# Interface Mutations in a Minibinder Against an HCP-like Protein

The target is an HCP-like protein, or possibly one domain of it, from the fungus Rhizophagus irregularis.

Target sequence: MYTADLGHNKAQYNLALMYKDGEGVEKDYNKTFEFSKRSAEGKYYRGVLQLGICYYEGIGTSVNKQKGYELIQEAKILEKRRTK

Starting minibinder, 93 residues: SSNEDEEDLKLFLRPLANAFRERYKRWLAAGGSTNIRDVFKPPPDDDDDDDEYDPEEEALLRRLRNGDDEEALEELIRLRVQRIRRRYYRELQ

Modelled complex:
């Protein structure tokens, strides 16, 4: 259900950041990408943003500037619609 | 489903507890000069965090501020992780 996905997607986003910085876990850019992608699939705007950054910078994936840019723009749209 | 969501929370809460331990070790190594509350800050995701006064947590923070106390550290981590778990579980409802 949608409510169940929100907390799940926030946990995935925060876990991605922890792997990116090596906080509480050993740094692992592949897991940064994996959990950013899972969070983005649930349309959590911070997860979509982080996935976009991963593609734009090549974090855990090959560089894809166009896909990165599109995801960053999608995240901005999702953020604005989150609160009306 | 609630089982799948609970499993994802476990994947997050364990590293979070480790992060609190690592932050506290760094805080001690740096001489304990900064605000100990920053060591146990939850992830900055929601911004509407639980800054509510909790006398049990405050007593544990005092013990940790005054010296390395493994029992107080683990109990404070447990309380913080449990609070975050309840917040995310409520959002899953």
């Amino acid at each position: 259900m949608y409510t169940a996905d929100l907390g799940h997607n926030k946990a995935q986003y925060n876990l991605a950041l922890m792997y990116k910085d090596g906080e509480g876990v050993e740094k692992d850019y592949n897991k940064t990408f994996e959990f950013s992608k899972r969070s983005a699939e649930g349309k959590y705007y911070r997860g979509v943003l982080q996935l976009g950054i991963c593609y734009y910078e090549g974090i855990g994936t090959s560089v894809n500037k166009q896909k990165g840019y599109e995801l960053i723009q999608e995240a901005k749209i999702l953020e604005k619609r989150r609160t009306k | 489903s609630s089982n799948e969501d609970e499993e994802d929370l476990k994947l997050f809460l364990r590293p979070l507890a480790n992060a609190f331990r690592e932050r506290y070790k760094r805080w001690l190594a740096a001489g304990g000069s900064t605000n100990i509350r920053d060591v146990f800050k939850p992830p900055p995701d929601d911004d509407d965090d639980d800054d509510e006064y909790d006398p049990e947590e405050e007593a544990l923070l005092r013990r940790l501020r005054n010296g390395d106390d493994e029992e107080a550290l683990e109990e404070l981590i447990r309380l913080r992780v449990q609070r975050i778990r309840r917040r995310y579980y409520r959002e899953l409802q």

The site combines a hydrophobic patch (target Ala11, Leu15, Met18 and Val25) with charged residues, including Lys10, Glu23 and Arg46. The binder meets it through helix 1, an acidic loop and helix 4. All structures and outcomes are model predictions, and experiments might show otherwise.

## Trial 1

The mutant carrying leucine 11 to glutamine and leucine 92 to asparagine is predicted to bind less avidly than the current lead, the starting design. Binder Leu11 grazes target Leu15, while binder Leu92 rests against target Ala4 and Gly7. Polar replacements may suit these surfaces poorly, but the mutant cannot be placed reliably. Both are discarded.

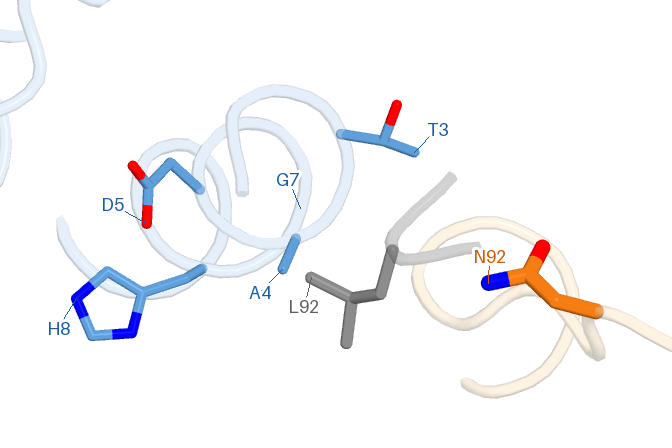
Leucine 92 to asparagine is overlaid on the earlier pose, with the old side chain gray, the new one orange and target residues, including Ala4 and Gly7, blue. Throughout, dashed lines are the polar contacts of just the one model drawn; the text goes by what most predictions agree on, which may be fewer bonds.

## Trial 2

Under phenylalanine 12 to alanine and aspartate 46 to glutamate, the interface is expected to become much weaker. Binder Phe12 covers target Ala11, Asn14 and Met18, and binder Asp46 forms a salt bridge with target Lys10. No dependable pose emerges, but since glutamate preserves the charge, the missing ring is the likelier cause. Neither mutation is kept.

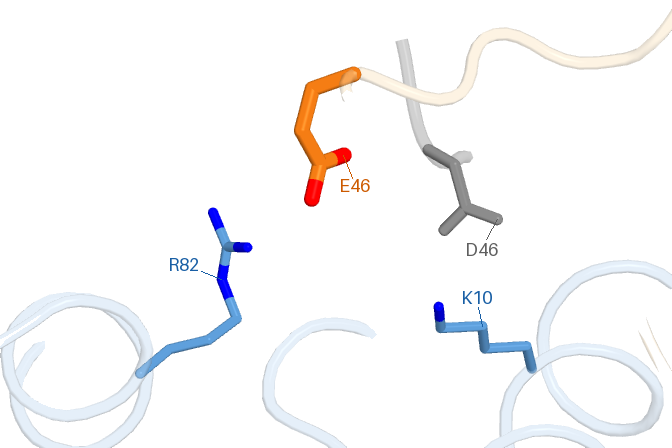
Aspartate 46 to glutamate is overlaid on the earlier pose, with target Lys10 and Arg82.

## Trial 3

With aspartate 45 to lysine, predicted binding deteriorates. In the binder's loop, Asp45 hydrogen-bonds to target Tyr44 and makes a backbone hydrogen bond with target Arg46. The mutant's placement is uncertain, although that arginine would plausibly repel a lysine. Aspartate stays.

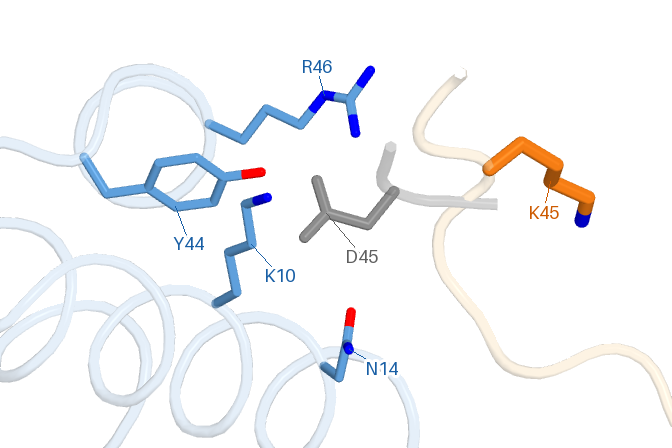
Aspartate 45 to lysine is shown with target Tyr44 and Arg46.

## Trial 4

Glutamate 91 to asparagine with leucine 92 to phenylalanine represents no computed change from the current lead. On helix 4, position 91 gives up its salt bridge to target Lys10, and position 92 shifts from target Ala4 and Gly7 to His8. Binder Asp46 also meets target Arg82, so gains may offset losses. The pair is not adopted.

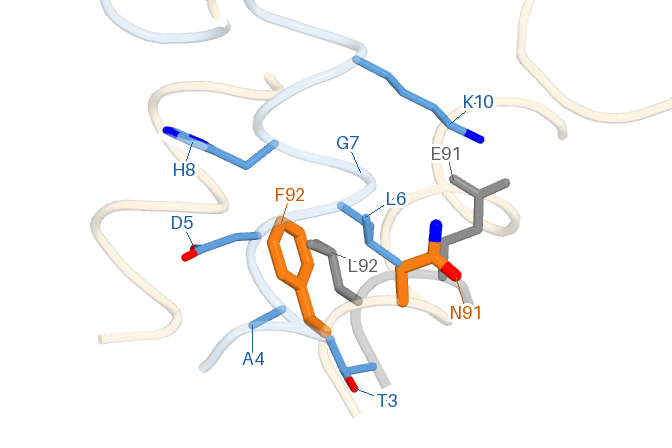
Glutamate 91 to asparagine and leucine 92 to phenylalanine appear with target Gly7, His8 and Lys10.

## Trial 5

Modelling suggests that arginine 26 to asparagine with aspartate 45 to glutamine greatly loosens binding. Binder Arg26 originally pairs with target Glu23, while binder Asp45 engages target Tyr44 and Arg46. Removing either charge could be costly, and no trustworthy pose is available to clarify this. Both mutations are dropped.

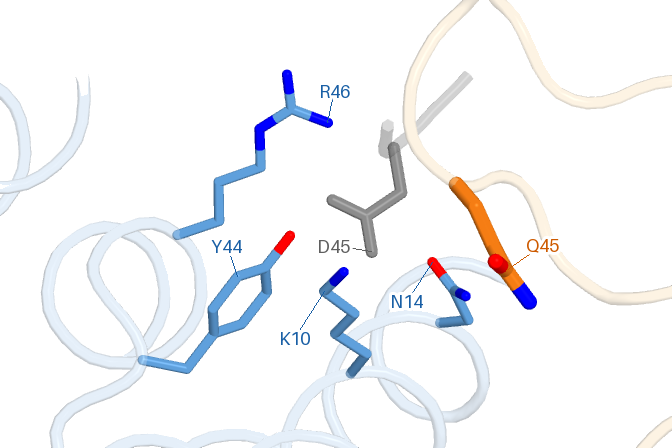
Aspartate 45 to glutamine is shown with target Tyr44 and Arg46.

## Trial 6

For aspartate 46 to leucine with tyrosine 53 to phenylalanine, the predicted outcome is a gain of affinity. Position 46 loses its salt bridge to target Lys10, and neither new loop residue touches the target steadily, so their own contacts do not explain the gain. The effect may be indirect: binder Asp5 and Asp45 acquire hydrogen bonds to target His8 and Asn14, respectively. This variant becomes the current lead.

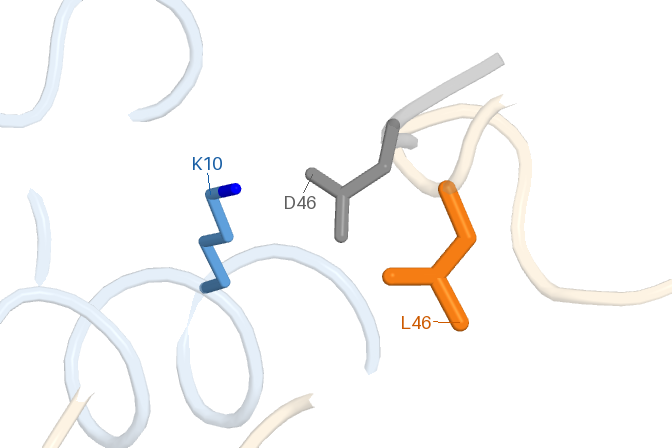
Aspartate 46 to leucine appears with target Lys10.

## Trial 7

The mutant combining leucine 9 to aspartate and phenylalanine 12 to valine is expected to bind far less avidly. Binder Leu9 skims target Ala11, and binder Phe12 spans target Ala11, Asn14, Leu15 and Met18. The new arrangement is unresolved. A second large loss on shrinking Phe12 suggests that its bulk matters, though the added charge may contribute. The lead is unchanged.

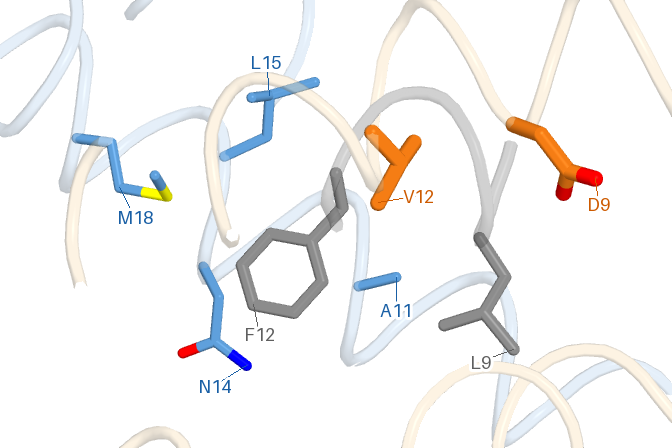
Leucine 9 to aspartate and phenylalanine 12 to valine are shown with target Ala11, Leu15 and Met18.

## Trial 8

Under proline 43 to leucine and glutamate 91 to tryptophan, the modelled interface becomes weaker. Loop position 43 now reaches target Met18 as well as Asn14, while position 91 loses target Lys10. Binder Asp45 gains a salt bridge to target Arg46, but both it and binder Tyr88 lose hydrogen bonds to target Asn14, which may outweigh the gains. Neither mutation is retained.

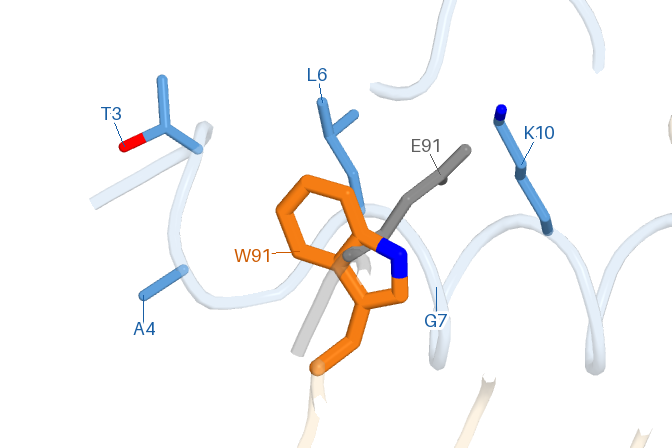
Glutamate 91 to tryptophan appears with target Gly7 and Lys10.

## Trial 9

With proline 15 to leucine, predicted binding improves greatly. Binder Pro15 lies against target Leu15, Met18 and Val25; its replacement contacts target Met18, Tyr19 and Val25. Leucine probably fills this hydrophobic patch better, and it restores a backbone hydrogen-bond donor that may steady helix 1. Binder Glu4 also gains a salt bridge to target Arg38, and binder Asp5 moves its hydrogen bond from target His8 to Gln12. The mutation joins the current lead.

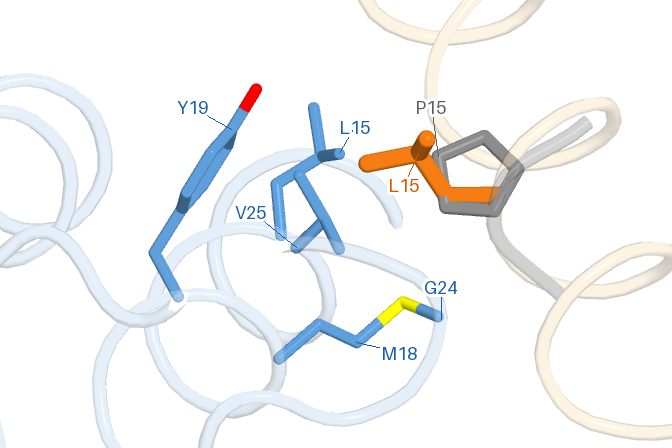
Proline 15 to leucine is shown with target Met18, Tyr19 and Val25.

## Trial 10

Glutamate 22 to serine brings no appreciable change in computed binding. The shorter side chain on helix 1 loses a hydrogen bond to the backbone of target Gly24, suggesting that this bond contributes little. The lead keeps glutamate.

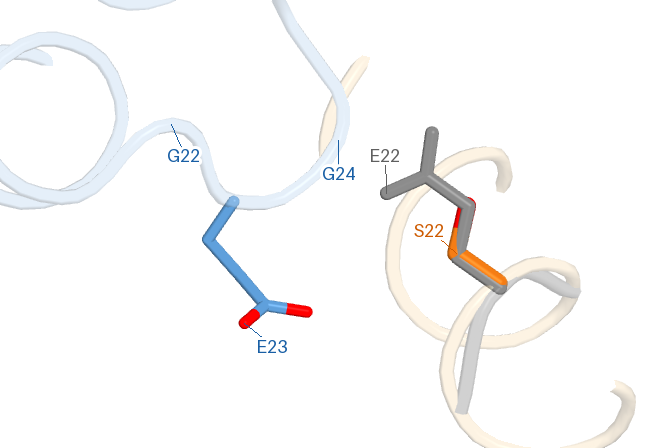
Glutamate 22 to serine appears with target Glu23 and Gly24.

## Trial 11

The modelled complex suggests that glutamate 91 to tryptophan, now alone, leaves binding about the same. The ring lies against target Gly7 and Lys10, perhaps compensating for the lost salt bridge to that lysine. This points to the proline 43 mutation as the liability in trial 8, although the lead has since changed. Tryptophan is not adopted.

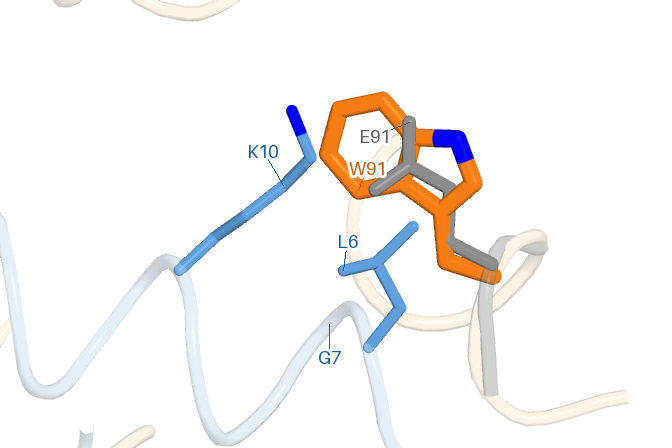
Glutamate 91 to tryptophan is shown with target Leu6, Gly7 and Lys10.

## Trial 12

For leucine 9 to isoleucine with leucine 11 to aspartate, the prediction is a loss of affinity. Binder position 9 keeps target His8 but loses Ala11, while position 11 still meets target Leu15, now with a charged group. Reduced packing and a carboxylate beside a hydrophobic surface are both plausible causes. The leucines stay.

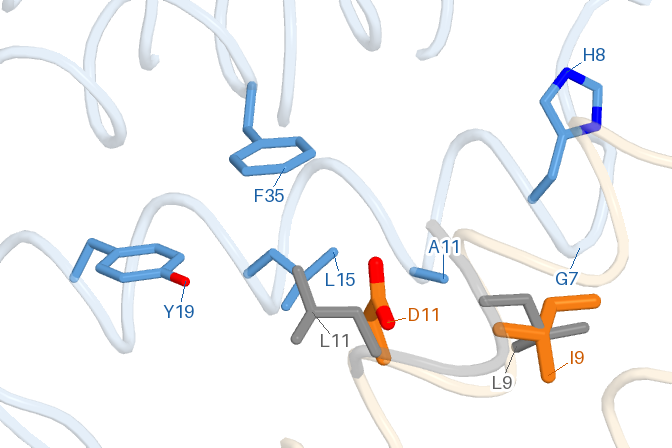
Leucine 9 to isoleucine and leucine 11 to aspartate appear with target His8, Ala11 and Leu15.

## Trial 13

The mutant with leucine 11 to phenylalanine and proline 44 to glutamine is predicted to bind less avidly. Binder Phe11 reaches target Tyr19 in addition to Leu15, and position 44 trades a glancing contact with target Arg46 for Tyr13 and Asn14. However, binder Pro43 leaves target Asn14, and binder Asp45 loses its hydrogen bonds to target Asn14 and Tyr44. A disturbed loop may therefore mask any benefit from the ring. Both are set aside.

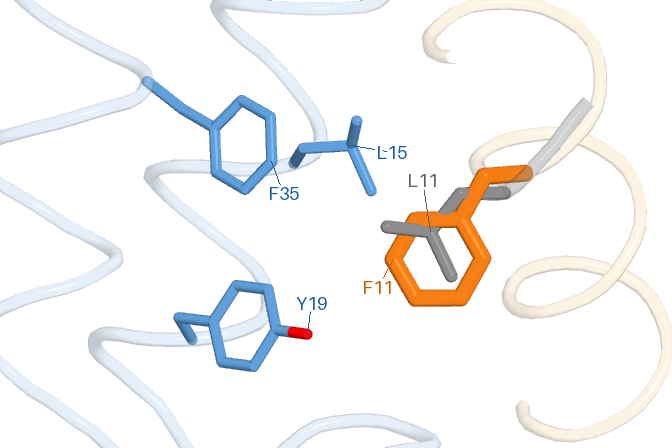
Leucine 11 to phenylalanine is shown with target Leu15, Tyr19 and Phe35.

## Trial 14

Under glutamate 22 to asparagine and leucine 92 to alanine, the interface is expected to be neither stronger nor weaker. Binder position 22 retains only a faint contact with target Gly24, and position 92 lets go of target Asp5, Gly7 and His8. Both positions seem peripheral, and the lead stands.

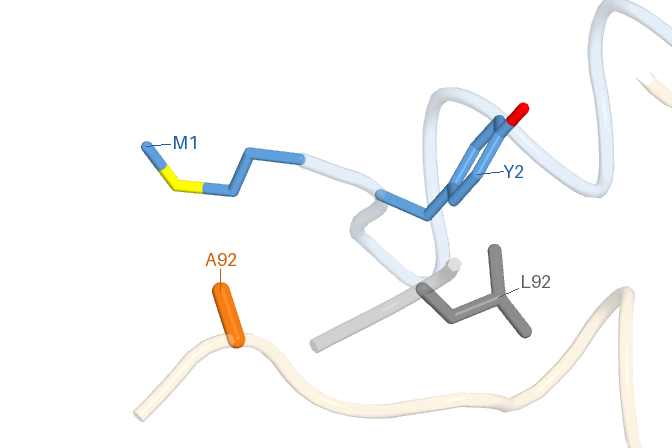
Leucine 92 to alanine appears with target Met1 and Tyr2, the old binder overlaid on the new pose.

## Trial 15

With aspartate 5 to phenylalanine, predicted binding holds steady. The mutation removes a negative charge near target Asp5 and sets a ring against target Gly7 and His8. It also sacrifices the hydrogen bond to target Gln12 and the salt bridge from binder Glu4 to target Arg38. These effects may cancel, and aspartate is retained.

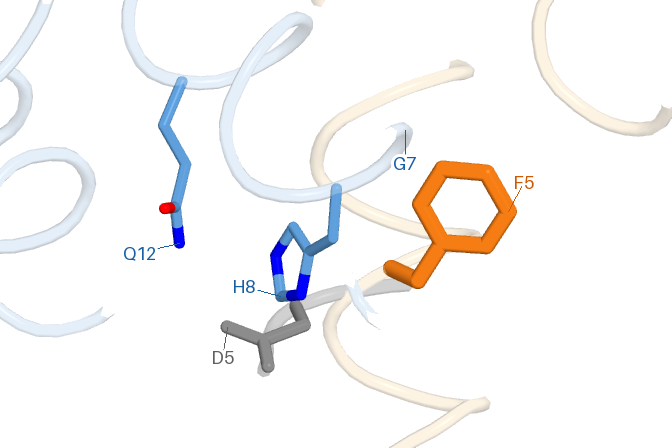
Aspartate 5 to phenylalanine is shown with target Gly7, His8 and Gln12.

## Trial 16

Leucine 9 to phenylalanine with leucine 11 to tyrosine is a computed improvement on the current lead. Binder Phe9 preserves the contacts with target His8 and Ala11. Binder Tyr11 extends from target Leu15 to Tyr19 and Phe35, and hydrogen-bonds to Tyr19. A ring bearing a hydroxyl appears well suited to this aromatic surface, although neither mutation is tested alone. Both are carried forward.

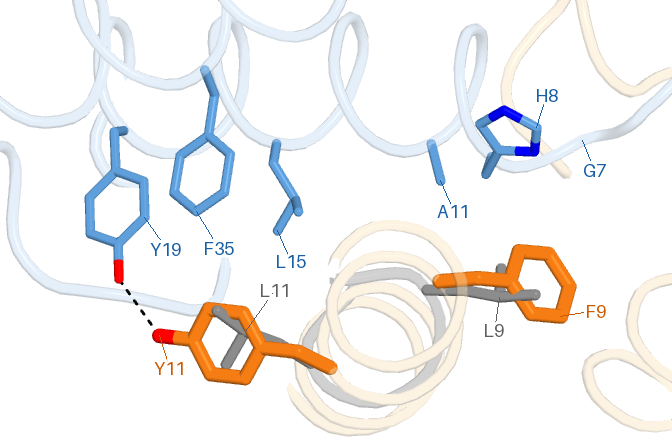
Leucine 9 to phenylalanine and leucine 11 to tyrosine appear with target His8, Tyr19 and Phe35.

## What the predictions favor

The best design is that of trial 16, which is predicted to bind far better than the start. It carries the new residues Phe9, Tyr11, Leu15, Leu46 and Phe53.

Final sequence: SSNEDEEDFKYFLRLLANAFRERYKRWLAAGGSTNIRDVFKPPPDLDDDDDEFDPEEEALLRRLRNGDDEEALEELIRLRVQRIRRRYYRELQ

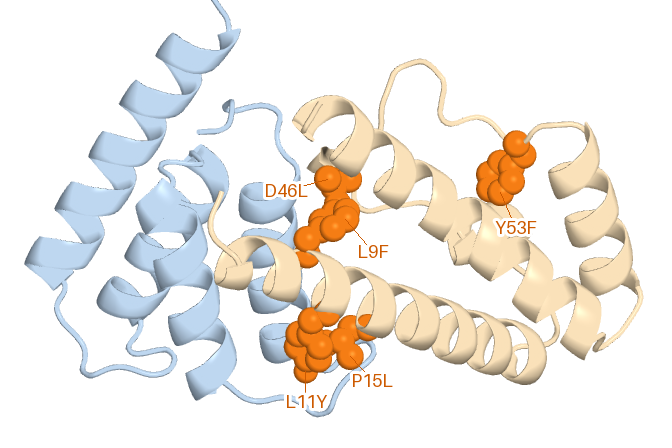
The final complex shows the target in pale blue, the binder in pale orange and the mutated side chains as orange spheres.

The predictions favor a large hydrophobic face on binder helix 1, set against target Ala11, Leu15, Met18, Tyr19 and Val25. Leucine at position 15 has the clearest support; the aromatic residues at 9, 11 and 12 are supported by paired mutations. Complementary charges flank this face, with binder Glu4 and Asp8 meeting target Arg38, and binder Arg23 meeting target Glu23.

In the binder's loop, they favor aspartate at 45, bonded to target Asn14 and Tyr44, and the combination of leucine at 46 with phenylalanine at 53. Positions 5, 22, 91 and 92 are more forgiving. The changes to avoid are reversing the charge at 45 and, less certainly, shrinking Phe12, placing aspartate at 9 or 11, neutralizing Arg26 and Asp45 together, or replacing the prolines at 43 and 44.